# A helical minibinder against ribose-5-phosphate isomerase

The target is a ribose-5-phosphate isomerase from the bacterial candidate phyla, an enzyme that interconverts ribose 5-phosphate and ribulose 5-phosphate. The site is a largely helical surface with adjoining loops, where hydrophobic side chains lie among lysines and glutamates.

Target sequence: MKVYLGADHRGFNLKGKIKNWLSENKFSTDDLGAFSYDPNDDYPLFAEKVANSVSSDINKGLESRGIVICGSGVGVDIVANKFKHIRSGLALNLKQVAQARKDDDINVLSIPSDFMSEEAKEIVKIFLATPFSKEEKKIRRLKEIDEIENAKKF

Starting binder, 66 residues: QYEYSRDTKRQVGLLLDIVAEASPGSLDEVLEILADIFQANEEMLAFLFETDSPEARRVAERIRQQ

The two are predicted to dock like this:
Amino acid sequence: MKVYLGADHRGFNLKGKIKNWLSENKFSTDDLGAFSYDPNDDYPLFAEKVANSVSSDINKGLESRGIVICGSGVGVDIVANKFKHIRSGLALNLKQVAQARKDDDINVLSIPSDFMSEEAKEIVKIFLATPFSKEEKKIRRLKEIDEIENAKKF
Amino acid sequence: QYEYSRDTKRQVGLLLDIVAEASPGSLDEVLEILADIFQANEEMLAFLFETDSPEARRVAERIRQQ
Repeated sequence: MKVYLGADHRGFNLKGKIKNWLSENKFSTDDLGAFSYDPNDDYPLFAEKVANSVSSDINKGLESRGIVICGSGVGVDIVANKFKHIRSGLALNLKQVAQARKDDDINVLSIPSDFMSEEAKEIVKIFLATPFSKEEKKIRRLKEIDEIENAKKF
Repeated sequence: QYEYSRDTKRQVGLLLDIVAEASPGSLDEVLEILADIFQANEEMLAFLFETDSPEARRVAERIRQQ
């Protein structure tokens, strides 16, 4: 399962740490930037690259995950959720991310680097290791989300 | 010997590493979260019970208490 990474300047160092953990754990990763610290960069570019890559894989019948990082986590989460097939969740804590995987089958994790640094590794592990529960009511709710997405014009 | 998917083995390994690295103050919450995850997936639960490590035993014991 491939993992795409994206971060603006505020998430740059945390992205590097997450990439190293994933490499140590033999994950196939694709770092979509930023590739250097640039305090003038803008988070939407990096979130777009990650969300587009996960969305494209879903269209090909492949399973992948995205991790997007900015200061608050909110901006990258907003952008990711504008892409078809993407269910991005803003990470709050270990339990909430486990629930987001089990209940909502999130395929992109948004990390707030300003508020989360020490738990980030554990939260990423929960995100990547927790399967979707596949309960009928959860499947029904995801279908309802898909219907909302398909009915909207952009 | 059962044949577990590479994904299942990796997933279990990641979760057990969280137990190994947990502080004393967070261990109980970590075990609760992990017990719920393992109980929701039959293959992961089966592999957990076949894993011979202190971390796996702690999670397995938490599951038995529920």

Nothing here has been assayed: the structures and all changes in binding are model predictions.

Initially, the binder's first helix lays R10, Q11, L14, L15 and I18 across target N25, F27 and the stretch from E122 to A129, while binder E21 pairs with target K121 and K125. On helix 2, I33 meets target L94 and K95, and I37 meets T130. Binder N41, in a loop, and M44, on helix 3, rest against target P131. Substitutions always refer to the binder, and each candidate is built on, and compared with, the best design so far.

## Helices 1 and 2 around target I126 and A129

Introducing R6K, L15I and I18V into the binder sharply lowers its predicted affinity. Position 6 makes no lasting contact with either side chain. I15 keeps target A129 but no longer reaches I126, and the shorter V18 keeps K125 and I126 but loses E122. Although binder L14 and D17 pick up contacts, the result suggests that shape matters in the middle of helix 1, even among similar hydrophobic residues.

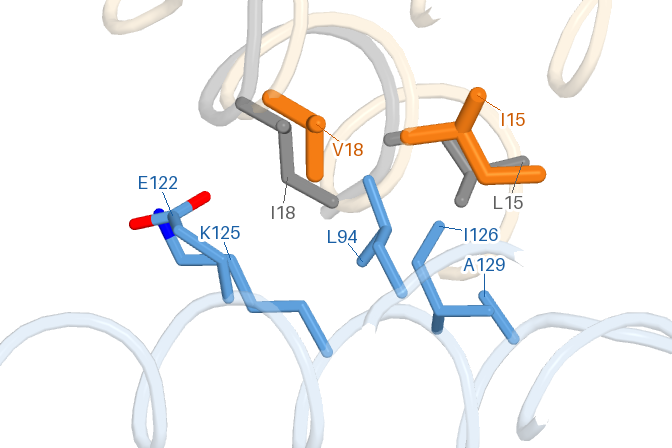
I18V and L15I near target E122, K125, I126 and A129, with old side chains in gray, new ones in orange and target residues in blue. In every panel, a dashed line is a polar contact in that particular model; the text follows the consensus of the predictions, so the two can differ.

For the R10N, L15Y and I33E variant, predicted affinity falls steeply. The original residues lie against target F27, I126 and A129, and L94 and K95, respectively, but the variant has no reliable docked position. A bulky tyrosine or an added charge could disturb that packing, though there are no new contacts from which to judge.

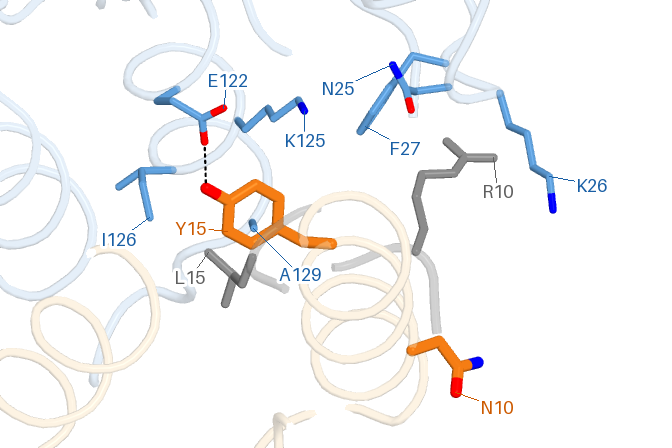
L15Y and R10N beside target N25, F27, I126 and A129.

With L15N, I37T and M44I in place, the binder is predicted to bind much more loosely. N15 trades packing on target I126 and A129 for a hydrogen bond to the A129 backbone. T37 leaves T130 to hydrogen-bond with K102 and touch P131, which I44 now only grazes. The binder shifts, gaining hydrogen bonds to target E122 while helix 1 loses contacts with F27, N25 and A129. The new polar bonds apparently do not repay the lost packing.

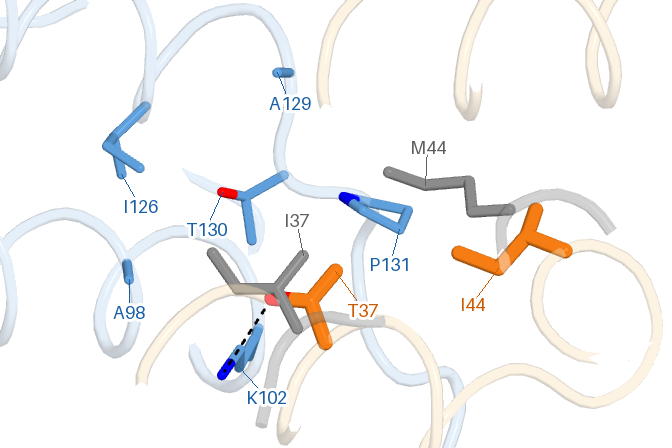
I37T and M44I near target K102, T130 and P131.

Introducing R6Y, D17Y and I37S greatly reduces predicted affinity. Beforehand, R6 has no stable contact, D17 skims target N25 and K125, and I37 packs against T130. Afterwards the binder cannot be placed with confidence. Serine removes most of the nonpolar surface at 37, a plausible cost that cannot be separated from the effect of the tyrosines.

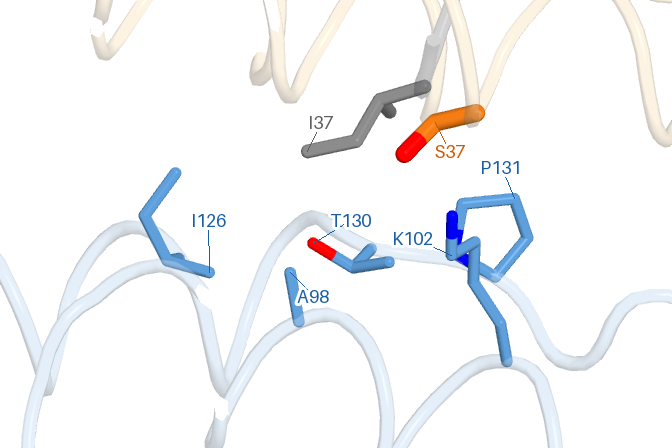
I37S with target A98, I126, T130 and P131.

## The helix 1 face along target F27 and K125

For the R6E and L14F variant, computed affinity drops far below that of the starting design. Position 6 stays clear of the target. L14 bridges target N25 and F27 on one side and K125 and A129 on the other, whereas phenylalanine keeps only the N25 and F27 side. Binder L15 also loses target I126, so the rigid ring may fit poorly between these surfaces.

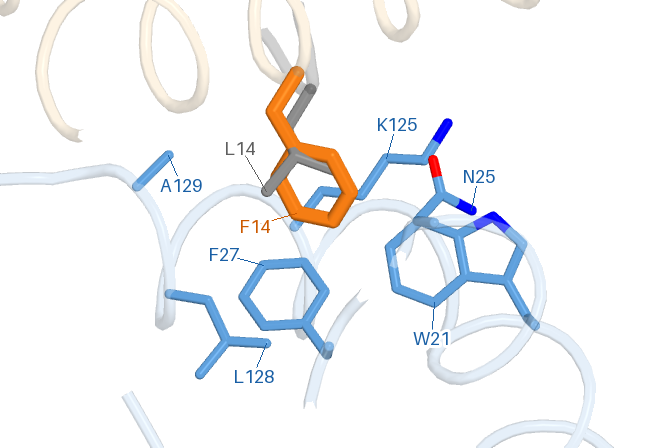
L14F among target N25, F27, K125 and A129.

Once R10I, I18T and E21K are made, the binder is expected to hold the target far more weakly. No dependable pose emerges to compare with the old contacts of R10 on target F27 and I18 on E122, K125 and I126. Threonine makes position 18 smaller and more polar, and K21 puts a positive charge where glutamate paired with target K121 and K125. Either could contribute.

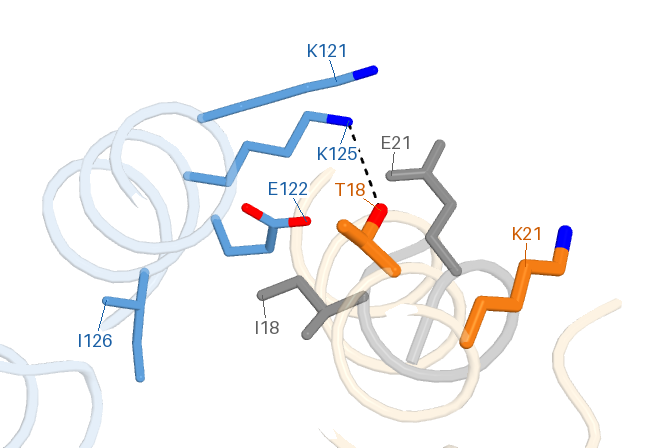
I18T and E21K facing target K121, E122, K125 and I126.

Introducing R10Q and Q11R raises predicted affinity. Q10 keeps the contact with target F27 and adds a hydrogen bond to the N25 backbone. R11 packs against A129 as glutamine did, although it brings its charge near target R65, and binder L15 loses I126. The hydrogen bond may help, but these mixed changes do not fully explain the gain. Both substitutions are carried forward.

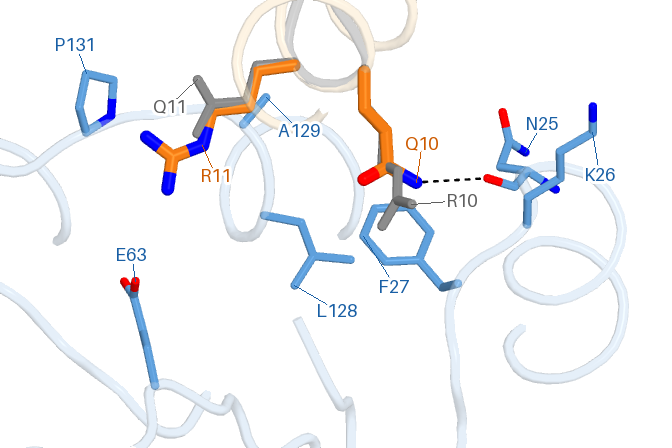
Q11R and R10Q near target N25, F27, E63 and A129.

## The surface from target L94 and E122 to P131

For the R6E, V30K and D36G variant, predicted affinity rises. V30 only brushes target L94, while lysine lays its aliphatic stem against it and forms a salt bridge with E122. That suits a spot where a hydrophobic residue neighbors an acid, and is the likeliest source of the gain. E6 remains off the interface, G36 is as marginal to target K102 as aspartate was, and binder I37 gains I126. All three substitutions are kept.

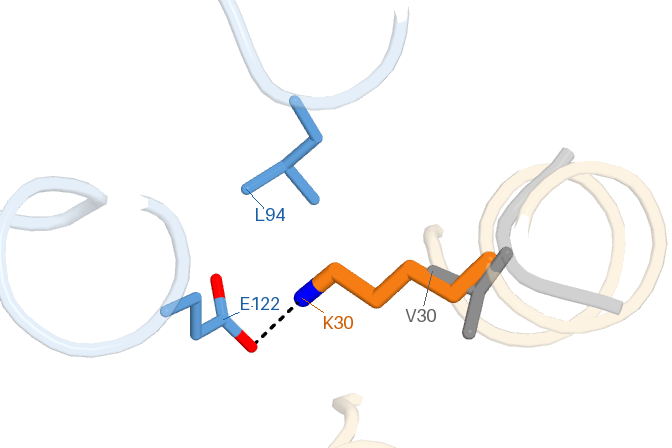
V30K beside target L94 and E122.

With L14M, L15F and D17N, the binder is predicted to bind much less tightly. M14 keeps target F27 and A129 and exchanges W21 for K125, while N17 stays peripheral. F15 extends from A129 to I126 and T130, but binder I37 loses I126. The ring may simply take space from helix 2, although the contacts alone hardly account for so large a loss.

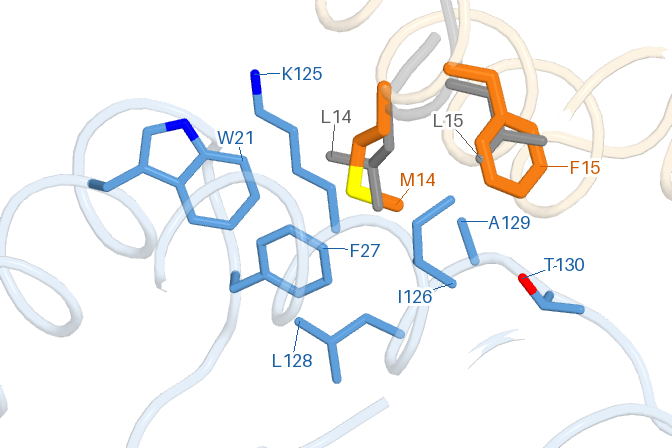
L14M and L15F among target W21, F27, K125, I126, A129 and T130.

Introducing Q10I, L15V and I18R cuts predicted affinity severely. The residues replaced sit on target F27, A129, and K125 and I126, respectively, and the variant finds no convincing placement. Valine shortens the reach of position 15, and arginine puts a long, positive side chain beside target K125, so both are reasonable suspects.

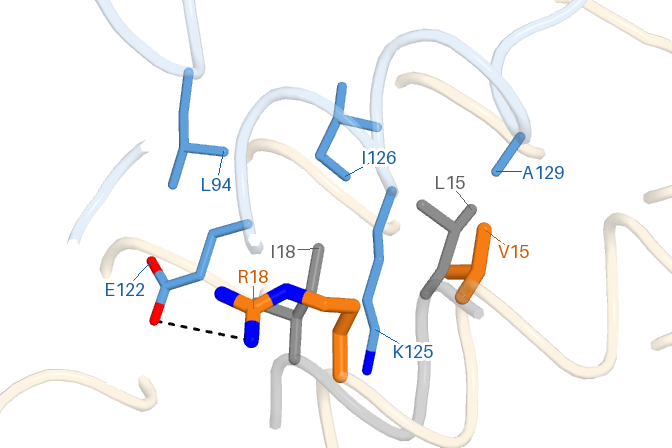
I18R and L15V near target E122, K125, I126 and A129.

For the I18Y, G36Y and N41F variant, modelled affinity falls a long way. Y18 keeps target I126 but leaves K125 for L94 and E122, and binder K30 loses L94. Y36 reaches target Q99 and K102, F41 spreads from P131 to F132 and S133, and binder R11 gains contacts too. The broader footprint does not pay, perhaps because Y18 intrudes on the surface K30 uses.

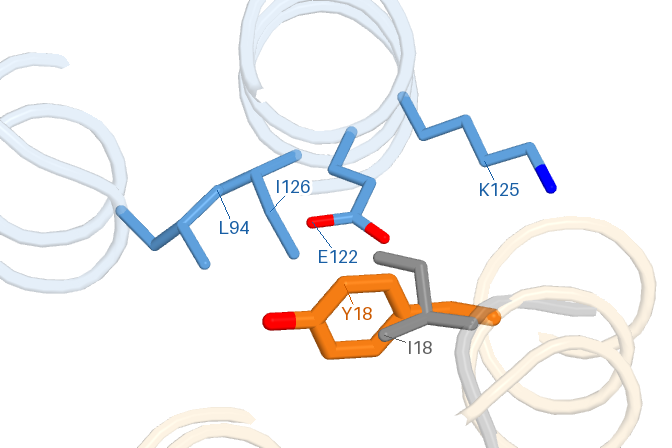
I18Y among target L94, E122, K125 and I126.

## Helix 2 and its helix 1 neighbors

Once R11E, I33Q and I37N go in, the binder is predicted to bind far more loosely. Glutamate might seem to suit target R65 and R101, but it replaces an arginine that packs on A129 and hydrogen-bonds to its backbone, with the acidic E63 nearby. The amides replace isoleucines lying on L94 and K95, and on A98, I126 and T130. With no trustworthy pose, the loss cannot be assigned to one site.

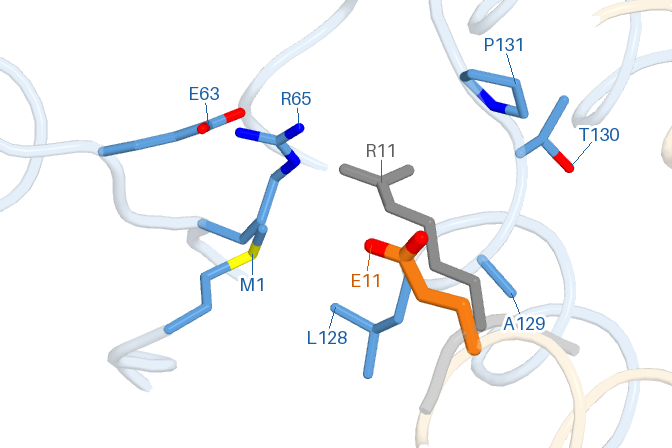
R11E near target E63, R65 and A129.

Introducing I33A, I37V and N41G leaves predicted affinity about level. A33 gives up target L94 and K95, G41 nearly lets go of P131, and V37 loses A98 but keeps I126 and T130. Binder I18 moves from I126 to L94, while K30 and A40 gain packing on target E122 and S133. The side chains at 33 and 41 thus seem dispensable in this combination. None of these substitutions is retained.

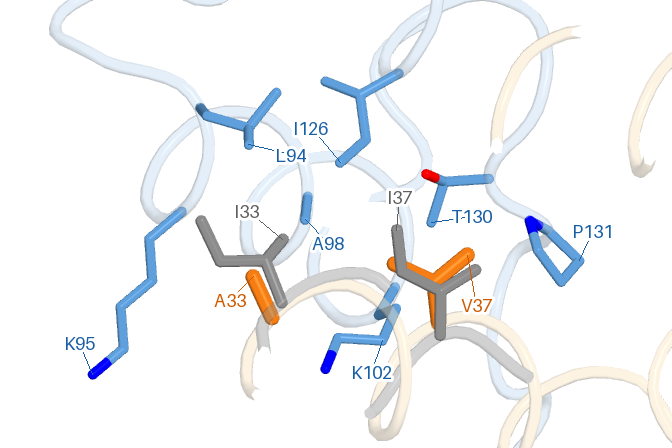
I37V and I33A with target L94, K95, A98, I126 and T130.

For the D17W, I33E and L34M variant, predicted affinity declines sharply. Locally, each looks attractive: W17 turns glancing contacts with target N25 and K125 into packing, E33 keeps L94 and K95 and adds a salt bridge to K102, and M34 settles onto I126. However, binder K30 loses L94 and I37 loses A98 and I126, suggesting that the new contacts come at the expense of the seating of helix 2.

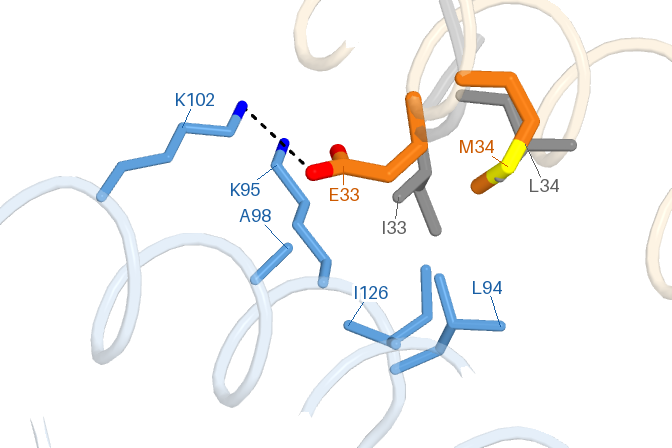
I33E and L34M near target L94, K95, K102 and I126.

With I18S and K30L, the binder is expected to bind much more weakly. S18 hydrogen-bonds to target E122 but abandons the packing on K125 and I126. L30 loses both L94 and the E122 salt bridge, making only faint contact with I126. Both changes strip the same patch, and a serine hydrogen bond appears to be a poor replacement.

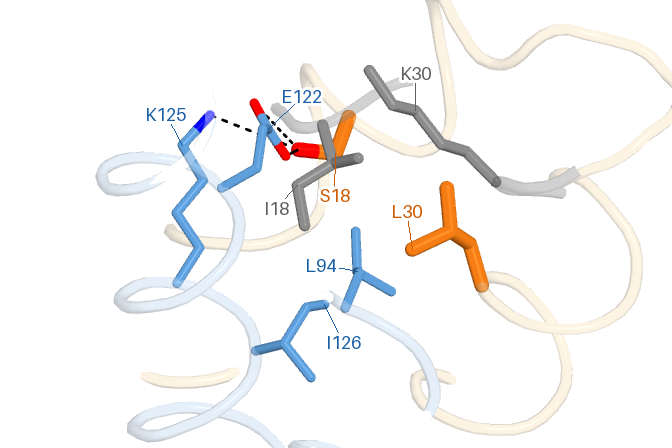
I18S and K30L facing target L94, E122, K125 and I126.

## The flanks near target F27, E63 and T130

Introducing Q10I, I37V and F38A increases predicted affinity. I10 rests on target F27 as glutamine did, now offering the ring a wholly nonpolar partner. V37 drops A98 but holds I126 and T130, and position 38 has no persistent contact before or after. Binder I18 and K30 gain packing on target E122, while D7 approaches the like-charged E63. No substitution can be credited alone, but the earlier losses involving I10 probably owe more to its companions. All three are carried forward.

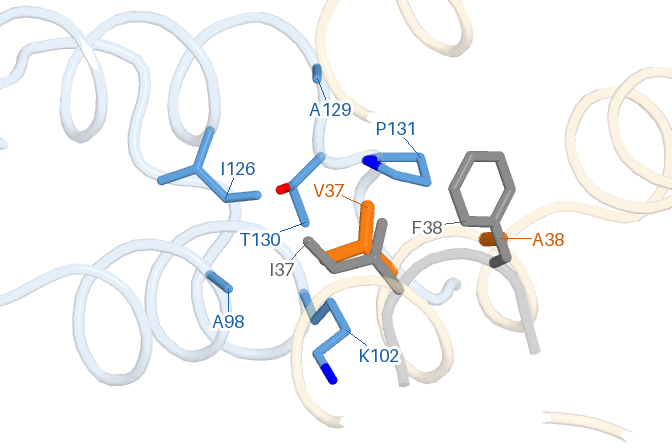
I37V and F38A near target A98, I126, T130 and P131.

For the R11Y, D17Q and L34F variant, computed affinity falls heavily. Y11 packs on target L128 and A129 but forfeits the salt bridge that R11 now makes with E63. Q17, in place of a marginal aspartate, hydrogen-bonds to N25 and K125, and F34 reaches L94 and I126. Meanwhile binder I18 loses I126 and L14 loses L128. As with methionine, a larger residue at 34 coincides with a neighbor losing I126, which hints at crowding.

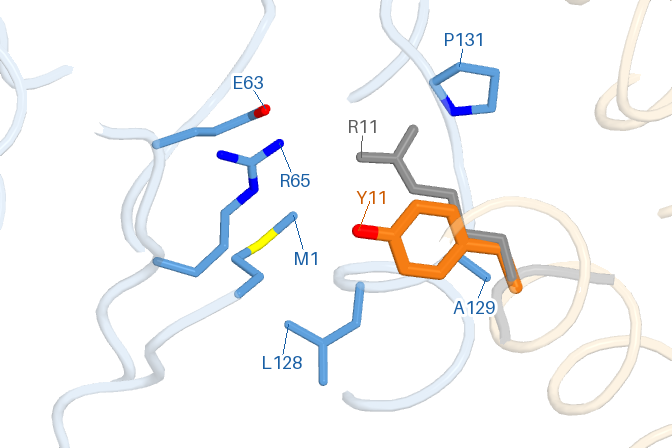
R11Y near target E63, R65, L128 and A129.

## The assembled interface

The best design overall carries R6E, R10I, Q11R, V30K, D36G, I37V and F38A. It is predicted to bind far better than the starting binder, with a confidently modelled interface.

Final sequence: QYEYSEDTKIRVGLLLDIVAEASPGSLDEKLEILAGVAQANEEMLAFLFETDSPEARRVAERIRQQ

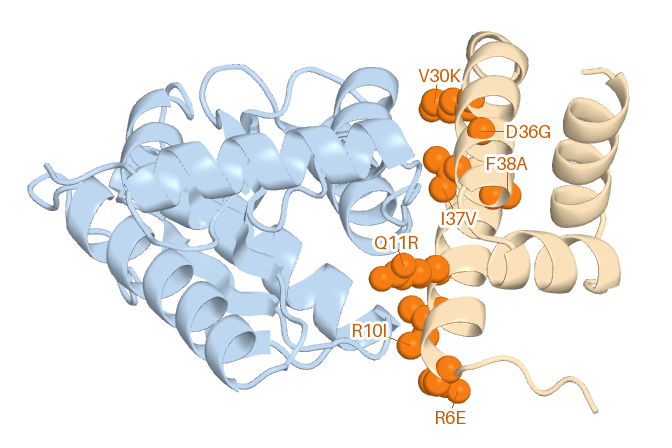
The final complex, with the target in pale blue, the binder in pale orange and the side chains that differ from the start as orange spheres.

The predictions favor a closely fitted aliphatic center: binder L14 between target F27, K125, L128 and A129, L15 on A129, and I18 over E122, K125 and I126. Every candidate that alters one of these fares much worse, though always with other substitutions present. Beside them, the target appears to want isoleucine or valine at 37 on I126 and T130, and accepts isoleucine or glutamine at 10 on F27.

Around that center, the favored charges are binder K30, which packs on target L94 and pairs with E122, R11, which lies on A129 and pairs with E63, and E21, which pairs with K125. Binder I33 on target L94 and K95, and N41 and M44 on P131, complete the edge, where 33 and 41 seem able to shrink.

The predictions argue against aromatic or polar replacements at 14, 15 and 18, polar residues at 37, and extra bulk at 17 or 34. On this surface, an added contact or hydrogen bond is not expected to help much if it displaces the central packing.